# Designing a minibinder against ribonuclease VapC

Our target is ribonuclease VapC, from unclassified Gammaproteobacteria.

Target sequence: MSAGFLLDTCAISEPTRTRPDAAVVAWLDQDHTAKQCYISVITVAEIQQGISRLGDVVRAGKLHTWLNNVMLPKFHGRTLDVDMDTAKLWGDMRGQAMRQGRPLTMVDSLLAATARTHGLTVVTRNVRDFETMGVEVFNPWESPR

Starting minibinder: KAEILAIEYAPAYFGSGKKREYYVYGIAQVGDRVFYAVRKIDGVDEEKIKELAKEIEEELKEELEKAEKEE

Predicted structure:
Amino acid sequence: MSAGFLLDTCAISEPTRTRPDAAVVAWLDQDHTAKQCYISVITVAEIQQGISRLGDVVRAGKLHTWLNNVMLPKFHGRTLDVDMDTAKLWGDMRGQAMRQGRPLTMVDSLLAATARTHGLTVVTRNVRDFETMGVEVFNPWESPR
Amino acid sequence: KAEILAIEYAPAYFGSGKKREYYVYGIAQVGDRVFYAVRKIDGVDEEKIKELAKEIEEELKEELEKAEKEE
């Protein structure tokens, strides 16, 4: 078992959907699971970008209040910055991938580097996006691999 | 044009334990400025939610009045 979980944007955002997947929300809501879940500052940035792109003031306002009054407080102490070890690993991962002609996306590789540095399992709906990045992956929308 | 756009409540997730937390939120706008007010509550208590919604309404009305004077 890893030391915990690192949630990608789709996983942390599931509760904000009109019809959230009940199994995913239930998994996120378990006390023992929630205490083991971390987020990256880059995920916060992605959520803010989504809020700022919305034209509907009410929809943006709902997400704004959720981010600042629910998500960030619940993950206080479990929101990971990009430290030096992570930055070096991230650069190394991307540089090696470039040499192989298979460039990694910036956000996914940063999330994977963060997970590897902290011994965390990436929680995502898009397991294939992380397959070559040397990180354990869990998809709560489906049965465990 | 100052107005309150919504006052709603929603469940909070991420480890609510056996008693689900909720939050009551309001959204208001004047011109290009948007204002928010939020209150949190443990469990579902309709009377408390109504009280919190009223507090939010009052808070937002005060914010809108201030914003209108500044414009």

Every structure and outcome we discuss is a computed prediction, and none has been measured in the laboratory.

## 1. Tyr13Asp/Phe14Tyr/Tyr23Asn

We begin with three binder aromatics. Tyr13 rests on target Pro15, Val25 and Asp29, and Tyr23 on target Trp66 and Val70. Phe14 nestles among the target's Ile12, Pro15, Leu28, Trp66, Val70, Lys74 and Phe75.

Predicted affinity decreases sharply against the starting design, which remains our reference, the best design so far. The variant has no reliable pose. Each swap brings polarity to a largely hydrophobic surface, a plausible cost.

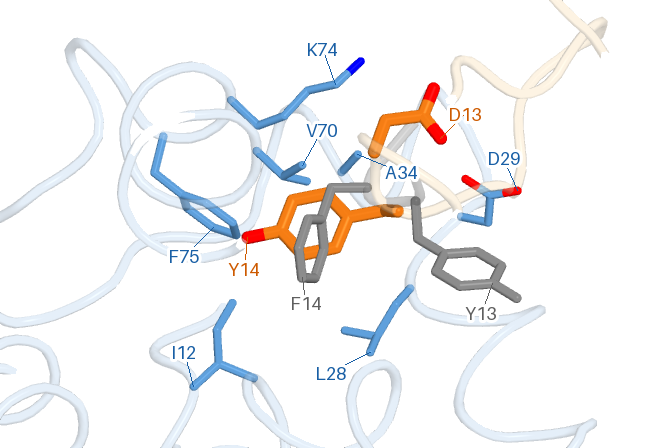
Phe14Tyr and Tyr13Asp on the reference pose near target Leu28, Asp29 and Phe75, with old side chains gray, new ones orange and target residues blue. Only one of the repeated predictions is pictured each time, with dashes for its possible hydrogen bonds; the text counts only contacts that most of the models share.

## 2. Lys40Asn

Binder Lys40, on the third strand, only grazes target Asn69.

Predicted affinity increases, and this variant becomes the reference. Asn40 hydrogen-bonds to target Asn69, so a compact, neutral side chain may suit this spot better than a long, charged one.

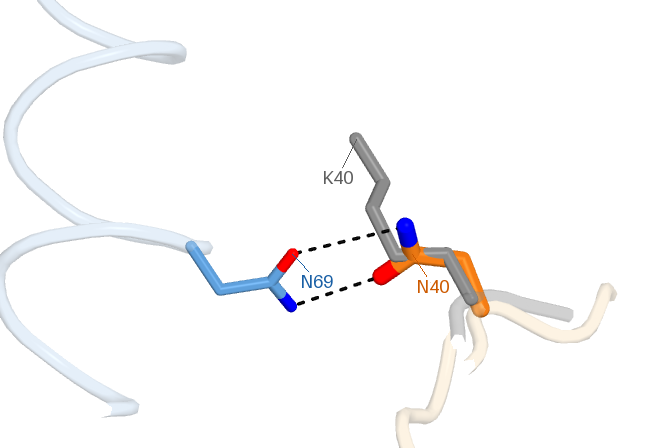
Lys40Asn beside target Asn69.

## 3. Tyr13Asp/Phe14Trp/Ser16Asp

Back in the binder's loop, Tyr13 and Phe14 cover their hydrophobic patch, while Ser16 now hydrogen-bonds to target Lys74.

These swaps are expected to reduce affinity greatly, and the pose becomes uncertain. Tryptophan may be too bulky, and the added aspartates could repel target Asp29.

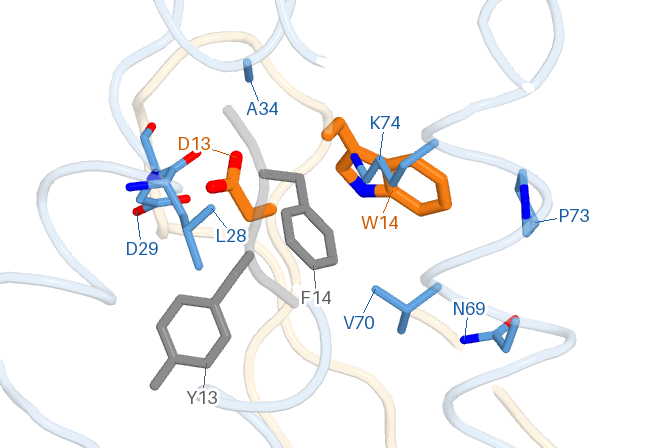
Phe14Trp and Tyr13Asp on the reference pose, near target Leu28, Asp29 and Lys74.

## 4. Leu5Phe/Tyr13Met/Phe14Tyr

Alongside the same loop aromatics, we change binder Leu5, which leans on target Val57 and Val58.

Predicted affinity decreases steeply. Phe5 keeps only target Val58, Met13 meets target Pro15 and Trp66, and binder Ala12 leaves target Val70. Tyr14 stays in the pocket, hydrogen-bonding to target Trp66 and the backbone of target Ile12. Those bonds apparently cannot offset burying a hydroxyl or losing packing elsewhere.

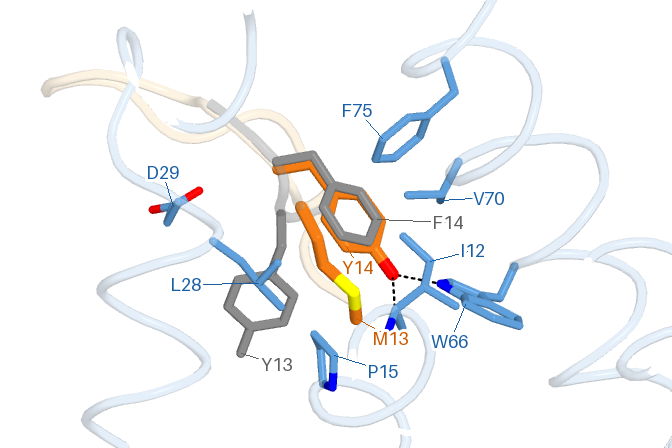
Phe14Tyr and Tyr13Met near target Ile12, Pro15 and Trp66.

## 5. Ala12Phe/Phe14Ile/Ser16Gln

Here binder Ala12 touches target Val70, Phe14 fills its pocket, and Ser16 bonds to target Lys74.

The combination is expected to reduce affinity substantially, with no dependable pose. Branched isoleucine may fill the pocket less well than a flat ring, although either other swap could contribute.

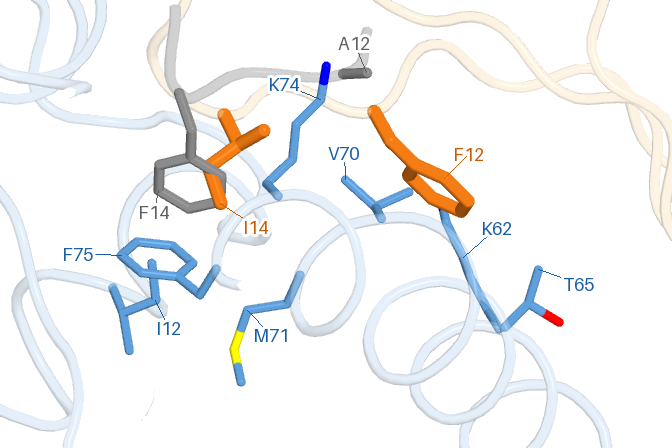
Phe14Ile and Ala12Phe near target Val70, Lys74 and Phe75.

## 6. Phe14Trp/Tyr23Asp/Tyr36Trp

Besides the pocket residue Phe14, this variant alters binder Tyr23, against target Val70, and Tyr36, which lies across target Gly61, His64 and Thr65.

We see a large decrease in predicted affinity and no trustworthy pose. Larger rings may crowd the interface, while aspartate makes a poor partner for valine.

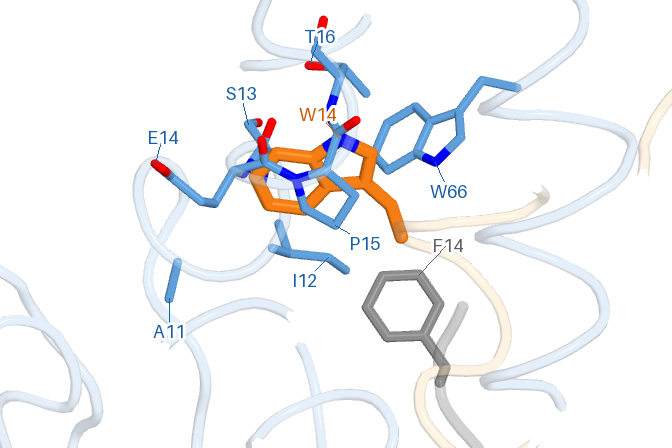
Phe14Trp on the reference pose, near target Ile12, Pro15 and Trp66.

## 7. Gly17Ala/Val30Phe/Glu65Lys

Binder Gly17 just brushes target Asp31. Val30 and Glu65 have no persistent contact with the target.

Together, the swaps are expected to enhance affinity, and we carry all three forward. Ala17 now rests against target Asp29, while Phe30 and Lys65 remain outside the interface. The methyl group might add packing and steady the loop, but this variant cannot assign the credit.

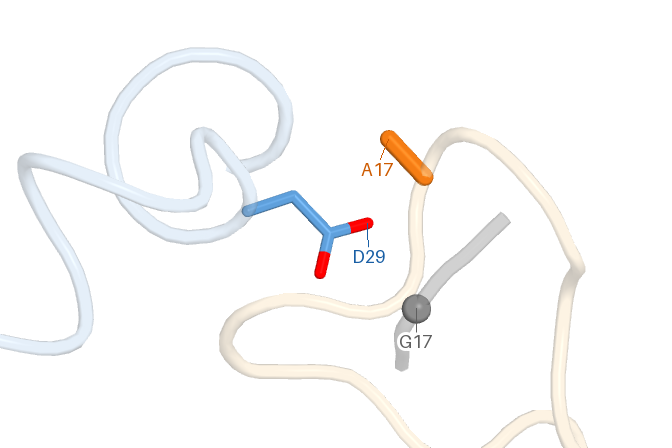
Gly17Ala beside target Asp29, with the old binder laid onto the new pose.

## 8. Val44Phe/Glu63Ala

Neither binder Val44, in a loop, nor Glu63, in the helix, consistently reaches the target.

Predicted affinity is essentially unchanged, so we keep the reference. The new side chains make no lasting contact either. Binder Gly15 loses its backbone-to-backbone hydrogen bond with target Asp29, at no evident cost.

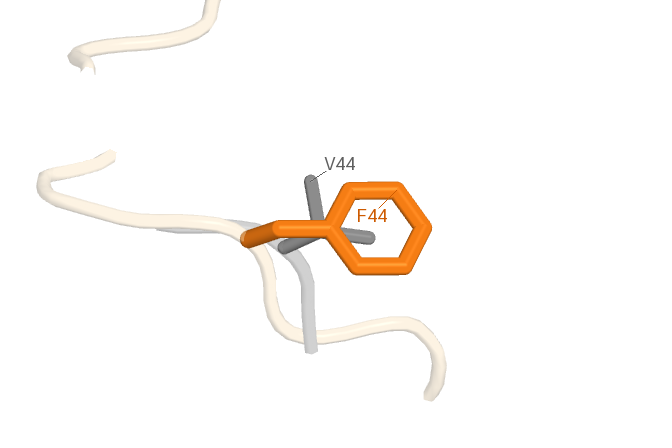
Val44Phe, with no target residue close enough to draw.

## 9. Asp45Ser

Next door, binder Asp45 also lacks a steady partner on the target.

Predicted affinity decreases markedly. Ser45 gains no contact, and the hydrogen bond between binder Asn40 and target Asn69 disappears. Perhaps the aspartate supports the binder's own shape, but the contacts do not explain so large an effect.

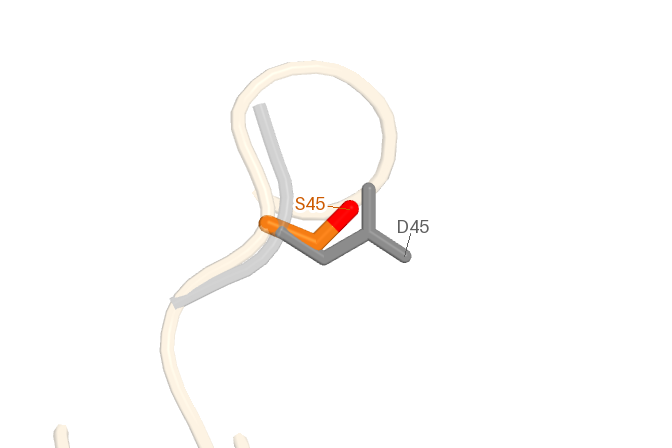
Asp45Ser, with no target residue within drawing range.

## 10. Tyr23Leu/Asn40Ala

Binder Tyr23 sits against target Val70, and Asn40 hydrogen-bonds to neighboring target Asn69.

This pair is expected to reduce affinity severely, leaving the pose unresolved. Both side chains shrink, which may leave this stretch of target helix poorly covered.

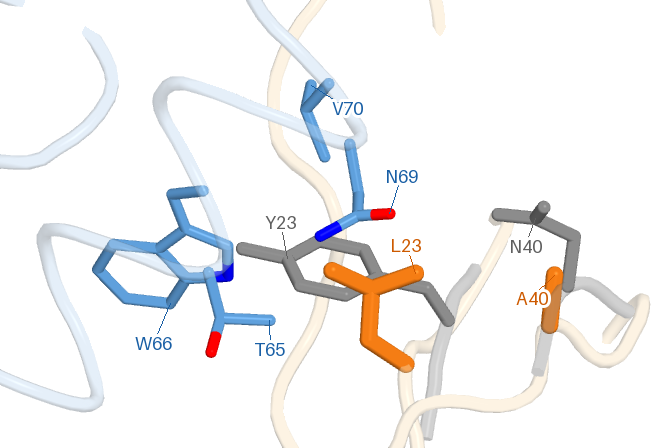
Tyr23Leu and Asn40Ala near target Trp66, Asn69 and Val70.

## 11. Ala6Gly/Tyr23Phe

Binder Ala6 lightly touches target Val58. Tyr23, on target Val70, gives up just its hydroxyl.

Again predicted affinity decreases sharply, and no convincing pose emerges. The hydroxyl may matter, or glycine may loosen the binder's first strand. We cannot separate the two.

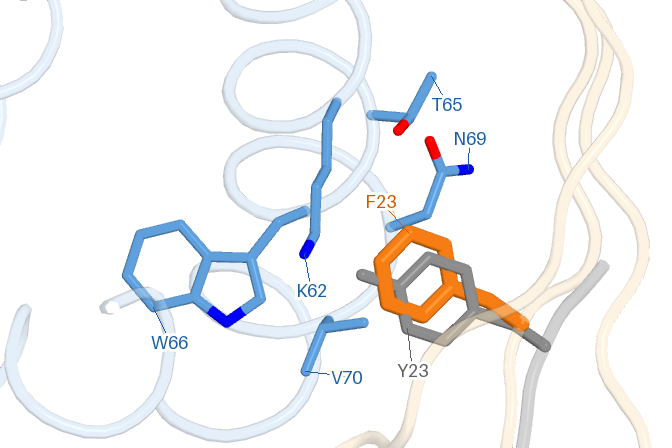
Tyr23Phe near target Trp66, Asn69 and Val70.

## 12. Ala17His/Tyr23Met

In the reference, Ala17 contacts target Asp29 and Tyr23 contacts target Val70.

Expect a much reduced affinity here, with the pose in doubt. Histidine could crowd the loop, and flexible methionine may substitute poorly for a rigid ring.

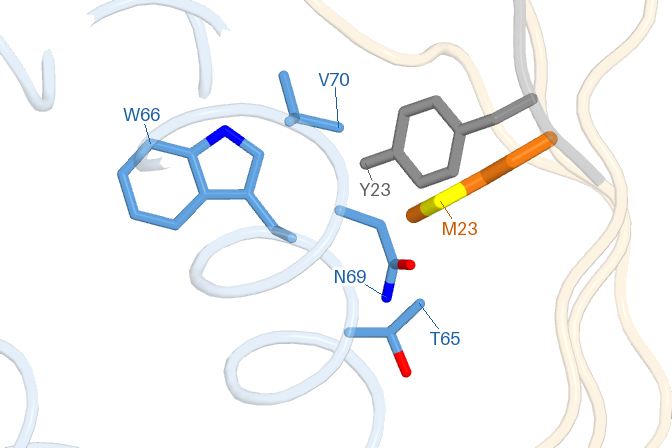
Tyr23Met near target Thr65, Trp66 and Val70.

## 13. Ala17Gly/Tyr23Gly/Tyr25Glu

Those same two positions now change together with binder Tyr25, which lies against target Lys62 and Thr65.

The decrease in predicted affinity is large, and the pose is unreliable. Glutamate could in principle pair with the lysine, but removing two rings probably strips away packing, and glycine tends to weaken strands.

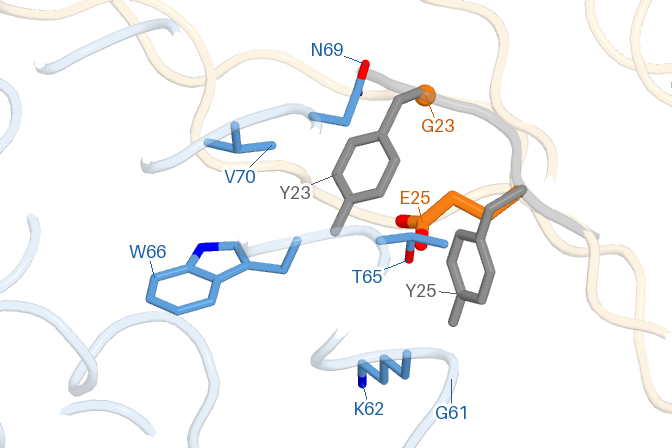
Tyr25Glu and Tyr23Gly on the reference pose, near target Lys62, Thr65 and Val70.

## 14. Leu5Ile

Binder Leu5, spanning target Val57 and Val58, becomes its isomer.

This single swap is expected to reduce affinity greatly. Ile5 retains only target Val57, and binder Gly15 loses its backbone-to-backbone bond with target Asp29. Variant 8 tolerated that loss, so side-chain shape is the likelier cause: leucine reaches both valines, whereas isoleucine and phenylalanine each miss one.

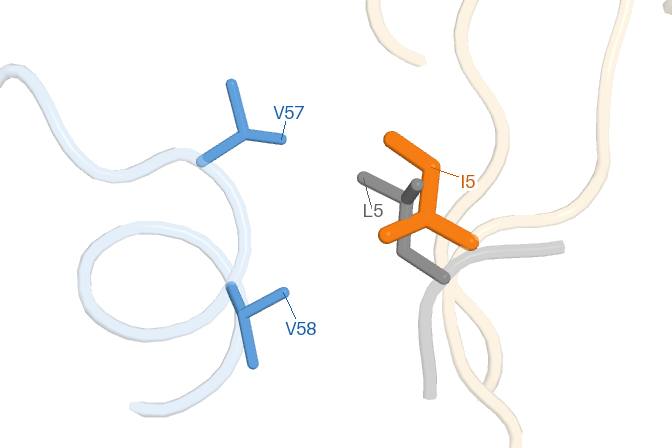
Leu5Ile beside target Val57 and Val58.

## 15. Val38Ala

Binder Val38 tucks against target Thr65 and Asn69.

Predicted affinity decreases steeply, and we lose a credible pose. With only one swap, we can infer that valine's branches matter, probably by filling space against the target helix and favoring the binder's strand conformation.

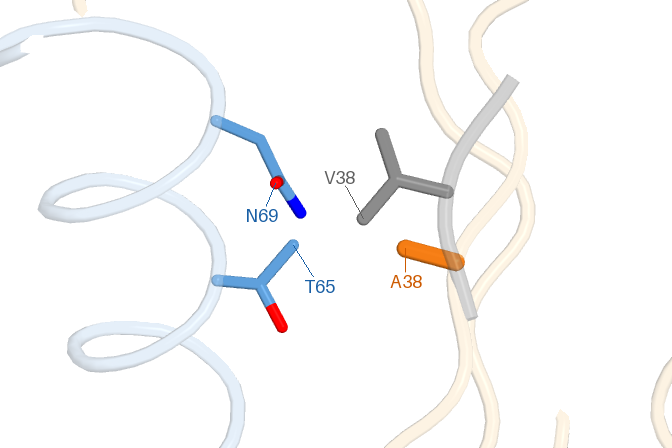
Val38Ala beside target Thr65 and Asn69.

## 16. Tyr25Ile/Ile27Gln

Along the binder's second strand, Tyr25 meets target Lys62 and Thr65, while Ile27 covers target Val58 and Gly61.

The variant is expected to reduce affinity considerably, and its placement is uncertain. Isoleucine lacks tyrosine's broad face, and polar glutamine probably suits the valine and glycine surface poorly.

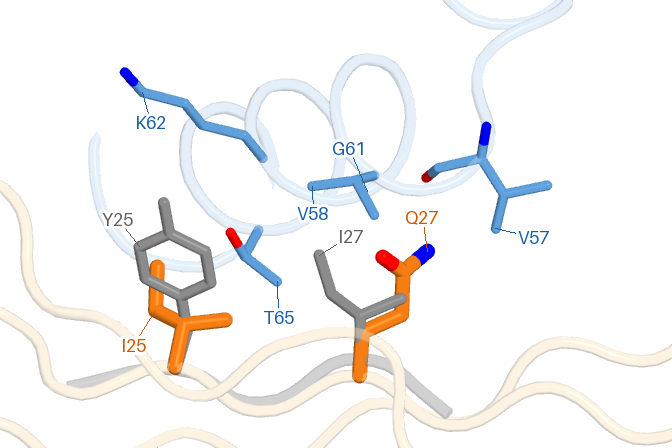
Ile27Gln and Tyr25Ile on the reference pose, near target Val58, Gly61 and Lys62.

## 17. Ala12Ile/Asn40Ile

Binder Ala12 rests on target Val70, and Asn40 holds its hydrogen bond to target Asn69.

Predicted affinity increases, giving us a new reference. Binder Ile12 stays on target Val70, while Ile40 only skims target Asn69 and Val70, so that hydrogen bond appears dispensable. Binder Phe14 leaves target Ile12, Pro15 and Trp66 and gains target Ala34. Binder Ala6 settles on target Val58, and Gly15 adds a backbone bond to target Leu28. The extra hydrophobic bulk may reseat the loop favorably, though neither swap is tested alone.

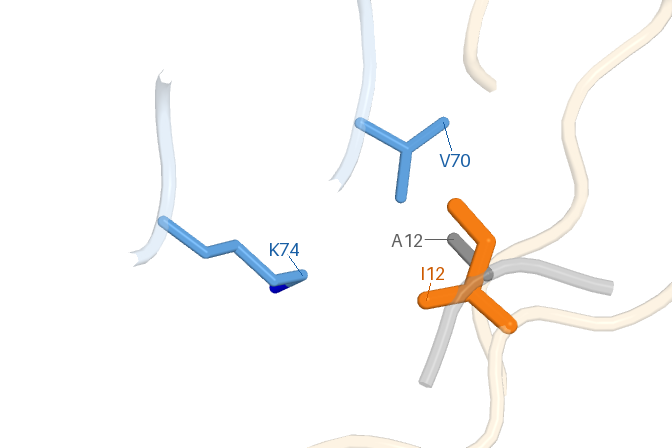
Ala12Ile near target Val70 and Lys74.

## What this target wants from a binder

Variant 17 is the best overall, carrying Ala12Ile/Gly17Ala/Val30Phe/Lys40Ile/Glu65Lys. Its interface is confidently modelled, and its predicted affinity is far above the starting design's.

Final sequence: KAEILAIEYAPIYFGSAKKREYYVYGIAQFGDRVFYAVRIIDGVDEEKIKELAKEIEEELKEELKKAEKEE

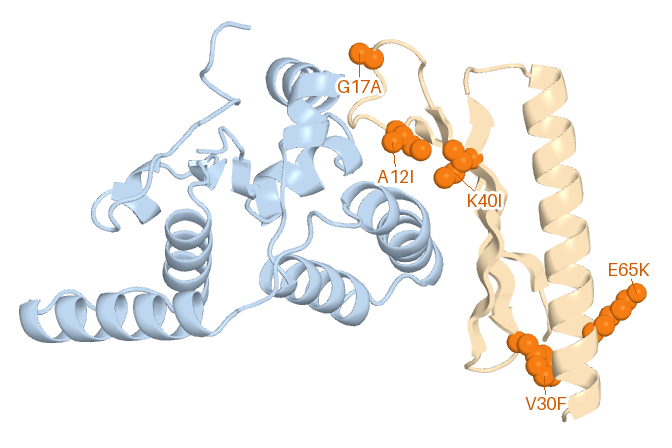
The final complex, with the target pale blue, the binder pale orange and side chains that differ from the start as orange spheres.

The predictions favor an aromatic loop, with binder Tyr13 on target Pro15 and Val25, and Phe14 among target Leu28, Ala34, Cys37, Met71, Lys74 and Phe75. Small residues at binder positions 15 to 17 offer backbone hydrogen bonds to target Asp29. Binder Arg20 and Glu21 add salt bridges to target Asp29 and Lys74, respectively, though neither was varied.

Across the binder's sheet, they favor Leu5 and Ile27 near the target's Val57 and Val58, and tyrosines at 23, 25 and 36, with Val38, along the target's helical surface. Isoleucines at binder positions 12 and 40 do well as a pair.

The clearest things to avoid are reshaping binder Leu5, shrinking Val38 and replacing Asp45 with serine, since each alone sharply decreases predicted affinity. Every variant replacing binder Phe14 or Tyr23 also fares much worse, although always alongside other swaps, so the predictions favor keeping both rings.